Designing a Minibinder Against a GUN4 Domain Protein

The surface our binder covers is built from helices, strands and loops, with aromatic and aliphatic side chains lying among charged ones. It belongs to a GUN4 domain-containing protein from Nostocales.

Target sequence: MVAGGGSGGVGEGRKLDWWGCLLSRFDTCGTPNTKSESEIKHLKLSQLDDVELISDVGMDYSKLRDFLATGKWKQADEETKKVMLAVAKRTKEGWLDVESIDKFPCQDLQTIDQLWLEYSNGRFGFSVQNRIYENLGSRLNLQDWDKFGQTVGWKKNKEKESSWLLYKDITFDIKAPEGHLPVGHLSEIKVLMMGKWEVIYEAGGSSFGMGLWAWFFSRVETCNL

Starting binder, 63 residues: MKTKEEKRKEIKKVLRVEFGQLLEILDDYEAVLDPNDEFDKLSIESISIRKNEVQANIKYVSD

This is the structural model for those sequences.
């Protein structure tokens, strides 16, 4: 990762940056007192409750918020996929296509991103993933895509080129690499077999997902996340 | 110095290539779904290609 210029640059997008936290004994830069653990927990929840759950289509994001607030990262990822499909009116299909991504309401995308950002201390979210994608050159080639996958932890380092993680191997933990989550909304291929849906490919990301993820990041940029 | 429209055209070309690769994977999955060489018992009823999305319906022709 290059620390230069972009939205994460040293002199530009880093005004509340790690320099301030480096000079502080607190990694949060905002909790300097000795209040009880109960009071600290209450204050933290109050600040997070300030995130307004706005939707252009009336989607209820409280369930996603609650999963994130309680550290239920897998359930939050699954809920993210669920609400995005509902917003796009594609719950029946079970996947987001190029058109539904292109028409996805910016407000809803912002609300989802803000929730992931706030409850992950800035580690997860669409805006984080897009920043990493942009910093790696965002060129449409498999070498840059492999670097992105390795950086966000969707592809194992120093392994075979086909070692993209399956969804079951995703790290649903705050310790996961920056940009690791959310991932489930673009991670599955399903087929209908014998009247039942069967998952035949389930990846956190994949070499086949470069185009769709690039299209998604183009929407993220359009919405100014 | 590519415009947003030029970048989106390039992404669409990538999506078309990846779509073709996906169709090849579905052919390979037919072989995986019939590991005992019982291919006559599996049928791909349809593959729908609409707006860069793929949907395949695969059905056992026997119980």

Every structure and outcome here is computed from a model of the interface, and none is measured. Each design is compared with the parent sequence, meaning the best so far.

Q: The starting binder cannot be placed reliably on the target, so we have no contacts to consult. How is predicted binding affected by Y60F+S62D, at the end of its second helix?

A: Negatively. This design has no dependable placement either, leaving the decline unexplained.

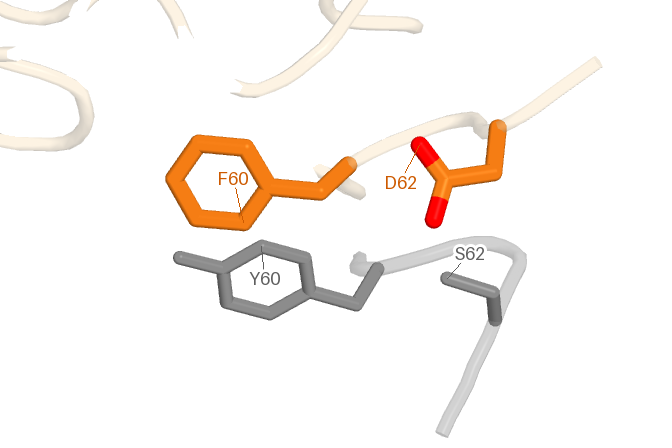
Y60F+S62D, with old side chains gray and new ones orange; target residues, blue in other close-ups, are too distant to draw. The close-ups each come from a single predicted structure, whose polar contacts are dashed; only those that persist from model to model count as bonds in the text.

Q: Is I11M+E18Y+V54M, with two changes in the binder's first helix and one in its second, deleterious to binding?

A: Yes, it is predicted to be. Again the model settles on no position, so we cannot say why.

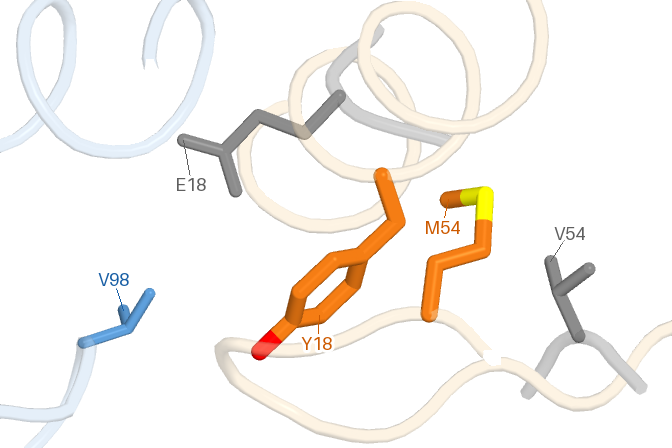
E18Y and V54M, with target Val98.

Q: Now rank E18P+L26I+N52T, also spread over both helices, against the parent sequence. Which binds more strongly?

A: The parent, by prediction. Proline can disrupt a helix, but without a trustworthy complex that explanation is a guess.

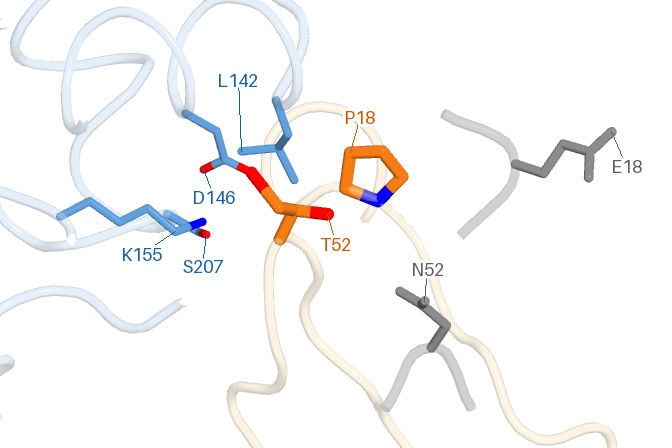
E18P and N52T, with target Leu142, Asp146, Lys155 and Ser207.

Q: E10N+E53A+N57L removes an acid from each helix and puts a leucine late in the second. Does it bind less well than the parent?

A: No, it is predicted to bind far better, and becomes the parent sequence. The binder now has a defined position, with its Leu57 against target Trp95 and Asp97. Its Asn10 only grazes target Leu140, and its Ala53 makes no consistent contact. Leucine looks the likeliest contributor, though this design alone cannot separate the three.

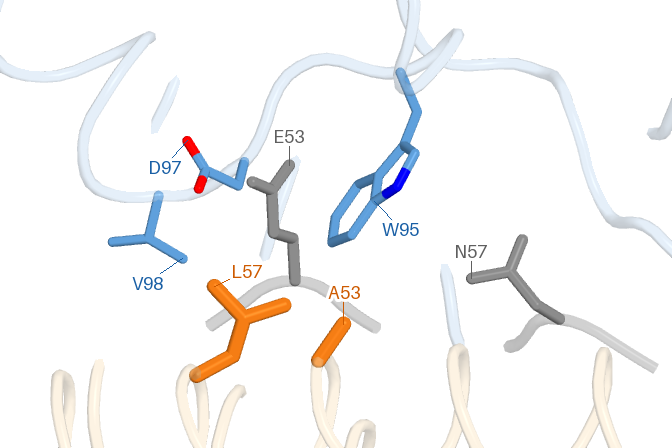
N57L and E53A, with target Trp95, Asp97 and Val98.

Q: Does L57N alone, replacing that leucine beside target Trp95 and Asp97, leave binding intact?

A: No, it impairs predicted binding. Asn57 holds no lasting contact, the binder shifts, and its Leu15, Phe19 and Tyr60 all leave target Val98. So the leucine itself matters, probably because its nonpolar side chain anchors this end of the helix.

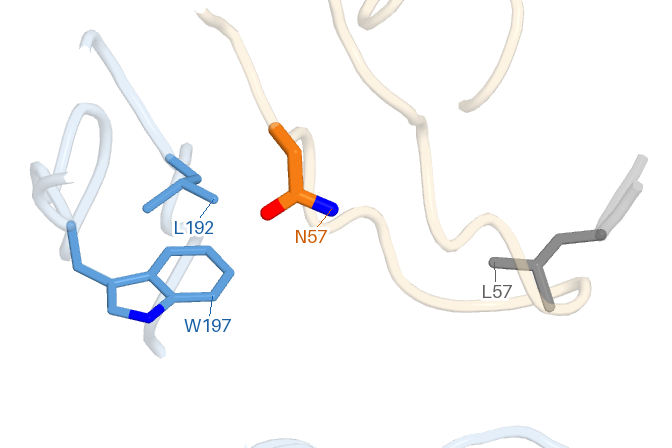
L57N, with target Leu192 and Trp197.

Q: In the parent, first-helix Phe19 rests on target Val98, while Ala53 has no regular partner. How is binding affected by F19M+A53E?

A: Very positively in the model, and we carry both changes forward. Met19 makes no steady contact here, but Glu53 hydrogen-bonds to target Trp95 and lies against target Glu93 despite their like charges. Binder Ser46 gains a hydrogen bond to the backbone of target Leu192, while binder Arg50 and Leu57 reach target Val191 and Val98, respectively. The second helix seems better seated, though either change could contribute.

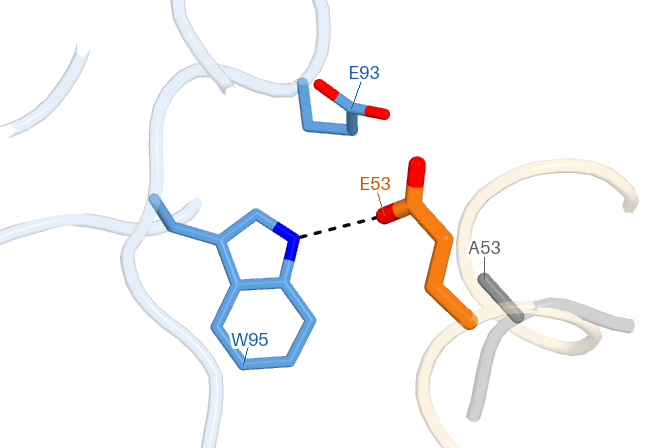
A53E, with target Glu93 and Trp95.

Q: Binder Arg8 forms a salt bridge with target Asp102 and leans on Trp215. Leu33, in the binder's loop, touches target Met193. Binder Arg50 hydrogen-bonds to the target backbone at Glu93 and Lys190. Is R8Q+L33D+R50F deleterious?

A: Yes, severely so in the prediction, and no reliable complex remains. Glutamine lacks the charge, aspartate suits a methionine neighbour poorly, and phenylalanine's ring cannot donate those hydrogen bonds. Any of these could be responsible.

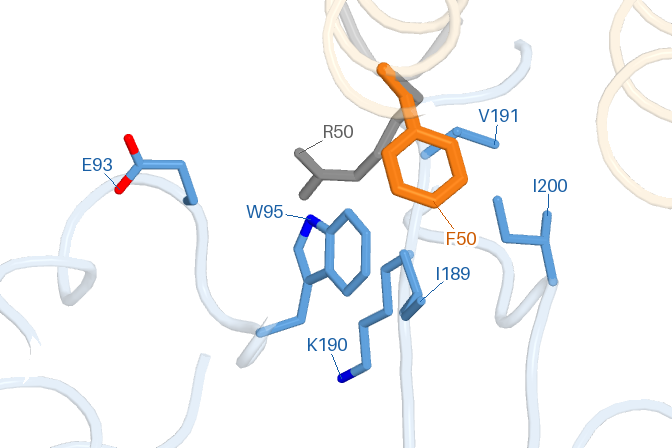
R50F, with target Glu93, Trp95, Lys190 and Val191.

Q: Binder Leu57 now touches target Trp95, Asp97 and Val98. Rank L57N against this newer parent: which binds more strongly?

A: The parent, by a wide predicted margin. Asn57 again loses its hold and the binder moves. Its Leu26 finds target Val191, but its Leu15 leaves target Val98 and Trp215, and its Leu22 leaves target Ile200. One second-helix anchor apparently helps position the first helix too.

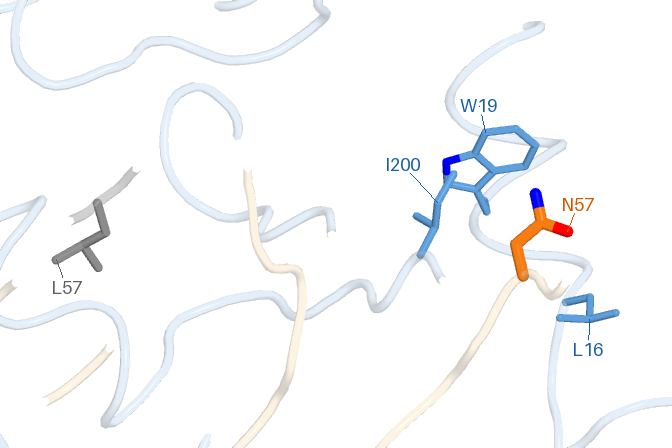
L57N, with target Leu16, Trp19 and Ile200.

Q: Binder Ile11 nestles among target Leu140, Gly211, Ala214 and Trp215, while binder Arg8 and Glu53 bond to target Asp102 and Trp95, respectively. Does R8W+I11T+E53I bind less well than the parent?

A: Yes, it is expected to bind far less well, and its placement becomes uncertain. Giving up a salt bridge, a hydrogen bond and some nonpolar bulk at once may be too much.

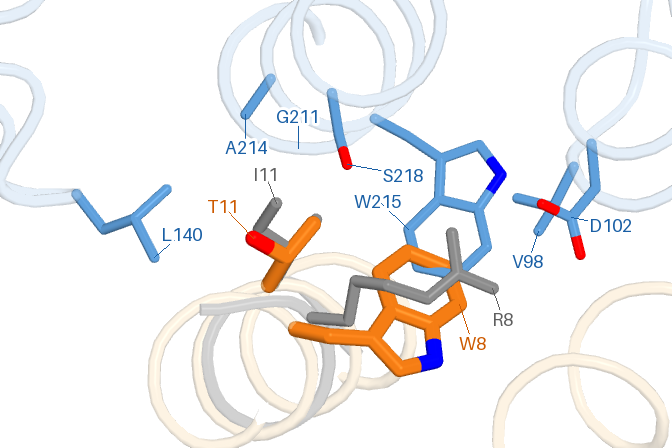
I11T and R8W, with target Asp102, Leu140, Gly211, Ala214 and Trp215.

Q: Binder Leu15 sits among target Val98, Gly211, Leu212 and Trp215. Does L15R+L33M+R50A, which also alters the contact with target Met193 and the backbone-binding arginine, leave binding intact?

A: No, modelled binding is badly impaired, with no credible docking. A charge in that nonpolar hollow is probably costly, but so might be the loss of Arg50's hydrogen bonds.

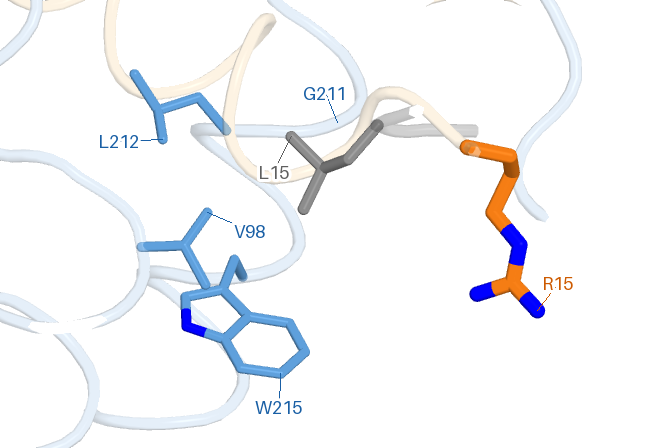
L15R, with target Val98, Gly211, Leu212 and Trp215.

Q: Binder Glu53 hydrogen-bonds to target Trp95 but sits near the negative charge of target Glu93. How is binding affected by E53M?

A: Negatively, the model says. Methionine lies against both residues, and binder Tyr29 gains contact with target Val191, but the hydrogen bond is gone. That bond seems worth more than relief from the repulsion.

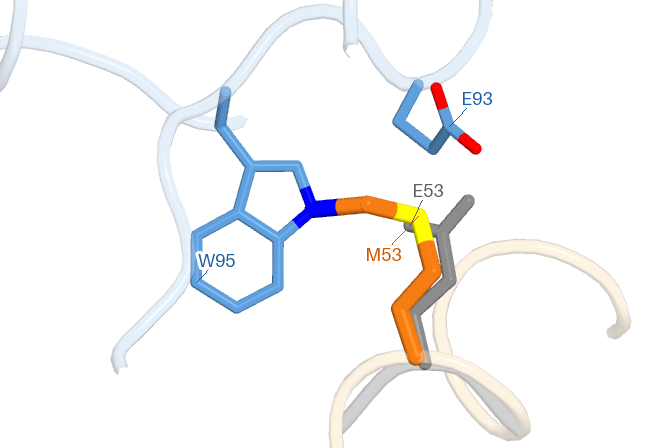
E53M, with target Glu93 and Trp95.

Q: Neither Met19 nor second-helix Phe39 of the binder consistently touches the target, whereas its Leu57 meets the patch around target Trp95. Is M19F+F39L+L57N deleterious?

A: Yes, the predicted loss is large. None of the new residues holds a contact, and the binder shifts. Its Leu15 loses target Val98 and Trp215, and its Leu22 trades target Ile200 for Phe208. L57N alone did similar damage, so it could account for this.

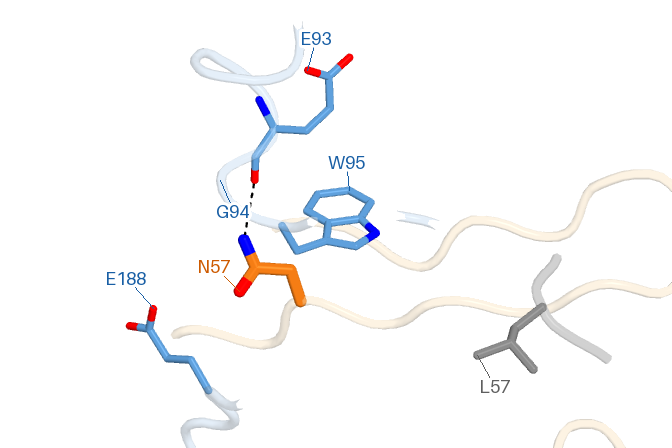
L57N, with target Glu93, Gly94, Trp95 and Glu188.

Q: Along the binder's second helix, Ser46, Glu53 and Tyr60 hydrogen-bond to target Leu192, Trp95 and Asp102, respectively, and the tyrosine also covers target Val98 and Glu99. Which binds more strongly, S46I+E53I+Y60R or the parent?

A: The parent is predicted to be far stronger, and the new design cannot be placed with confidence. Isoleucine side chains cannot hydrogen-bond and arginine lacks the aromatic ring, so several losses probably combine.

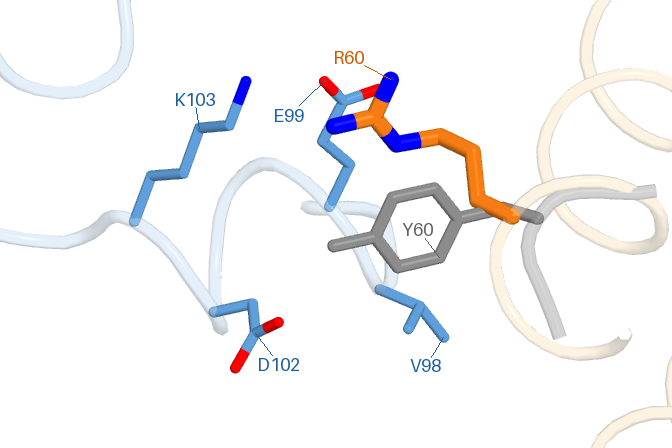
Y60R, with target Val98, Glu99, Asp102 and Lys103.

Q: Binder Asn10 only brushes target Leu140. Does N10E, restoring the starting residue, bind less well than the parent?

A: No, it binds better in the prediction and becomes the parent sequence. Glu10 makes the same glancing contact, and binder Ile25 loses its contact with target Phe208. The contacts do not explain the gain.

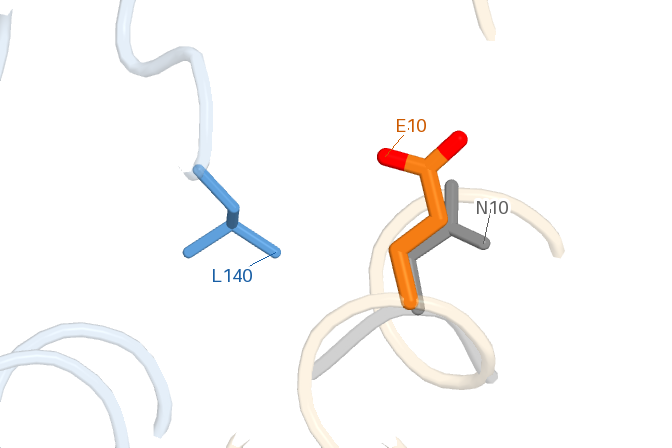
N10E, with target Leu140.

Q: Val32, ending the binder's first helix, skims target Met193 and Met194. Binder Arg50 still bonds to the target backbone, and binder Glu53 to target Trp95. Does V32I+R50E+E53Q leave binding intact?

A: No, computed binding weakens, despite new contacts. Ile32 meets target Met193, and binder Glu50, Gln53 and Tyr29 hydrogen-bond to target Trp95, Arg90 and Glu198, respectively. However, the old hydrogen bonds from positions 50 and 53 vanish, and binder Leu33 and Ser43 lose contacts around target Met193 and Met194. Those losses may outweigh the gains.

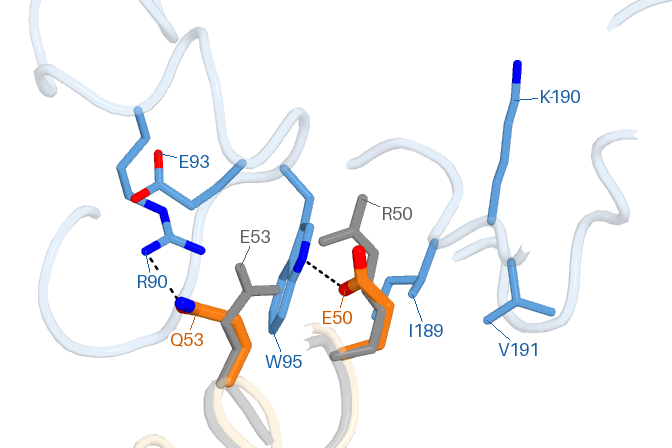
R50E and E53Q, with target Arg90, Glu93, Trp95, Ile189, Lys190 and Val191.

Q: Return to binder Leu15, among target Val98, Gly211, Leu212 and Trp215. How is binding affected by L15F?

A: Very negatively, by prediction. Phenylalanine keeps the other neighbours but loses Trp215. Binder Ile11 leaves target Gly211, and binder Leu57 and Val61 leave target Val98. New contacts elsewhere with target Phe208, Ile189 and Trp215 do not compensate. The ring is probably too bulky for this hollow.

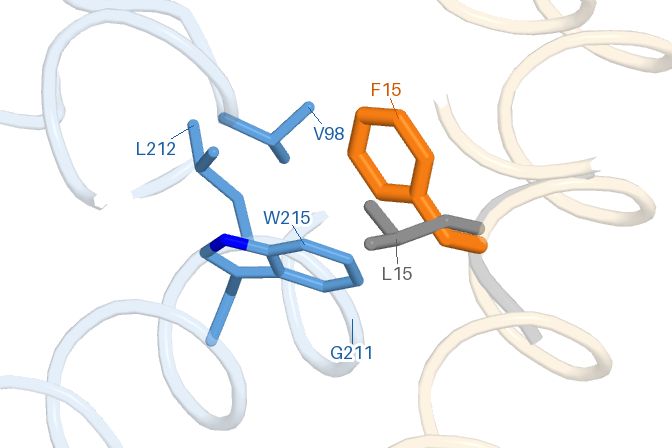
L15F, with target Val98, Gly211, Leu212 and Trp215.

Q: In the binder's first helix, Lys4 has no steady partner, Ile11 sits by target Leu140, Gly211, Ala214 and Trp215, and Leu26 touches target Ile200. Is K4V+I11W+L26F deleterious?

A: Yes, in the model. Val4 reaches target Glu221, Phe26 adds target Val191, and Trp11 adds target Tyr133 and Ser218 but loses Gly211. Binder Leu33 also leaves target Met194. Larger side chains may touch more while fitting less well, though no single change can be blamed.

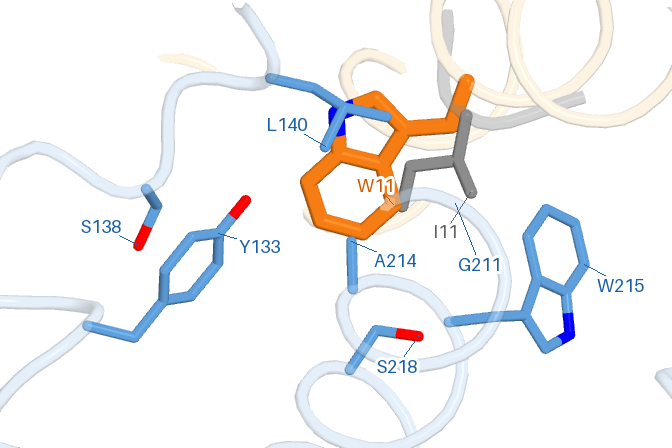
I11W, with target Tyr133, Leu140, Gly211, Ala214, Trp215 and Ser218.

The best design overall is the one produced by N10E. With positions 10 and 53 back to glutamate, it differs from the start only by F19M+N57L, yet it has a confidently modelled interface and is predicted to bind far better.

Final sequence: MKTKEEKRKEIKKVLRVEMGQLLEILDDYEAVLDPNDEFDKLSIESISIRKNEVQALIKYVSD

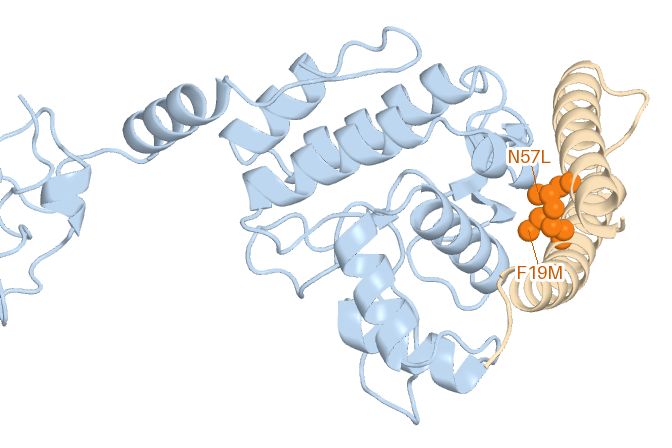
The whole final complex, target pale blue and binder pale orange, with the side chains changed by F19M+N57L as orange spheres.

So what does this target want? In the binder's first helix, the predictions favor medium-sized aliphatic side chains against the target helix bearing Gly211 and Trp215: leucine at 15 and, less certainly, isoleucine at 11. In the final model, binder Met19, Leu22, Leu26, Tyr29 and Leu33 extend this nonpolar face across target Tyr201, Phe208, Ile200 and Met193.

In the second helix, the predictions favor Leu57 against target Trp95 and Val98, and Glu53 hydrogen-bonded to that tryptophan, each supported by single changes. They also prefer glutamate to asparagine at binder position 10, for unclear reasons. Binder Arg8 and Tyr60, which engage target Asp102, and binder Ser46 and Arg50, which bond to the target backbone, look worth keeping, though they were changed only in combination. The predictions argue against asparagine at 57, a ring or probably a charge at 15, and trading the interface's hydrogen bonds for nonpolar bulk.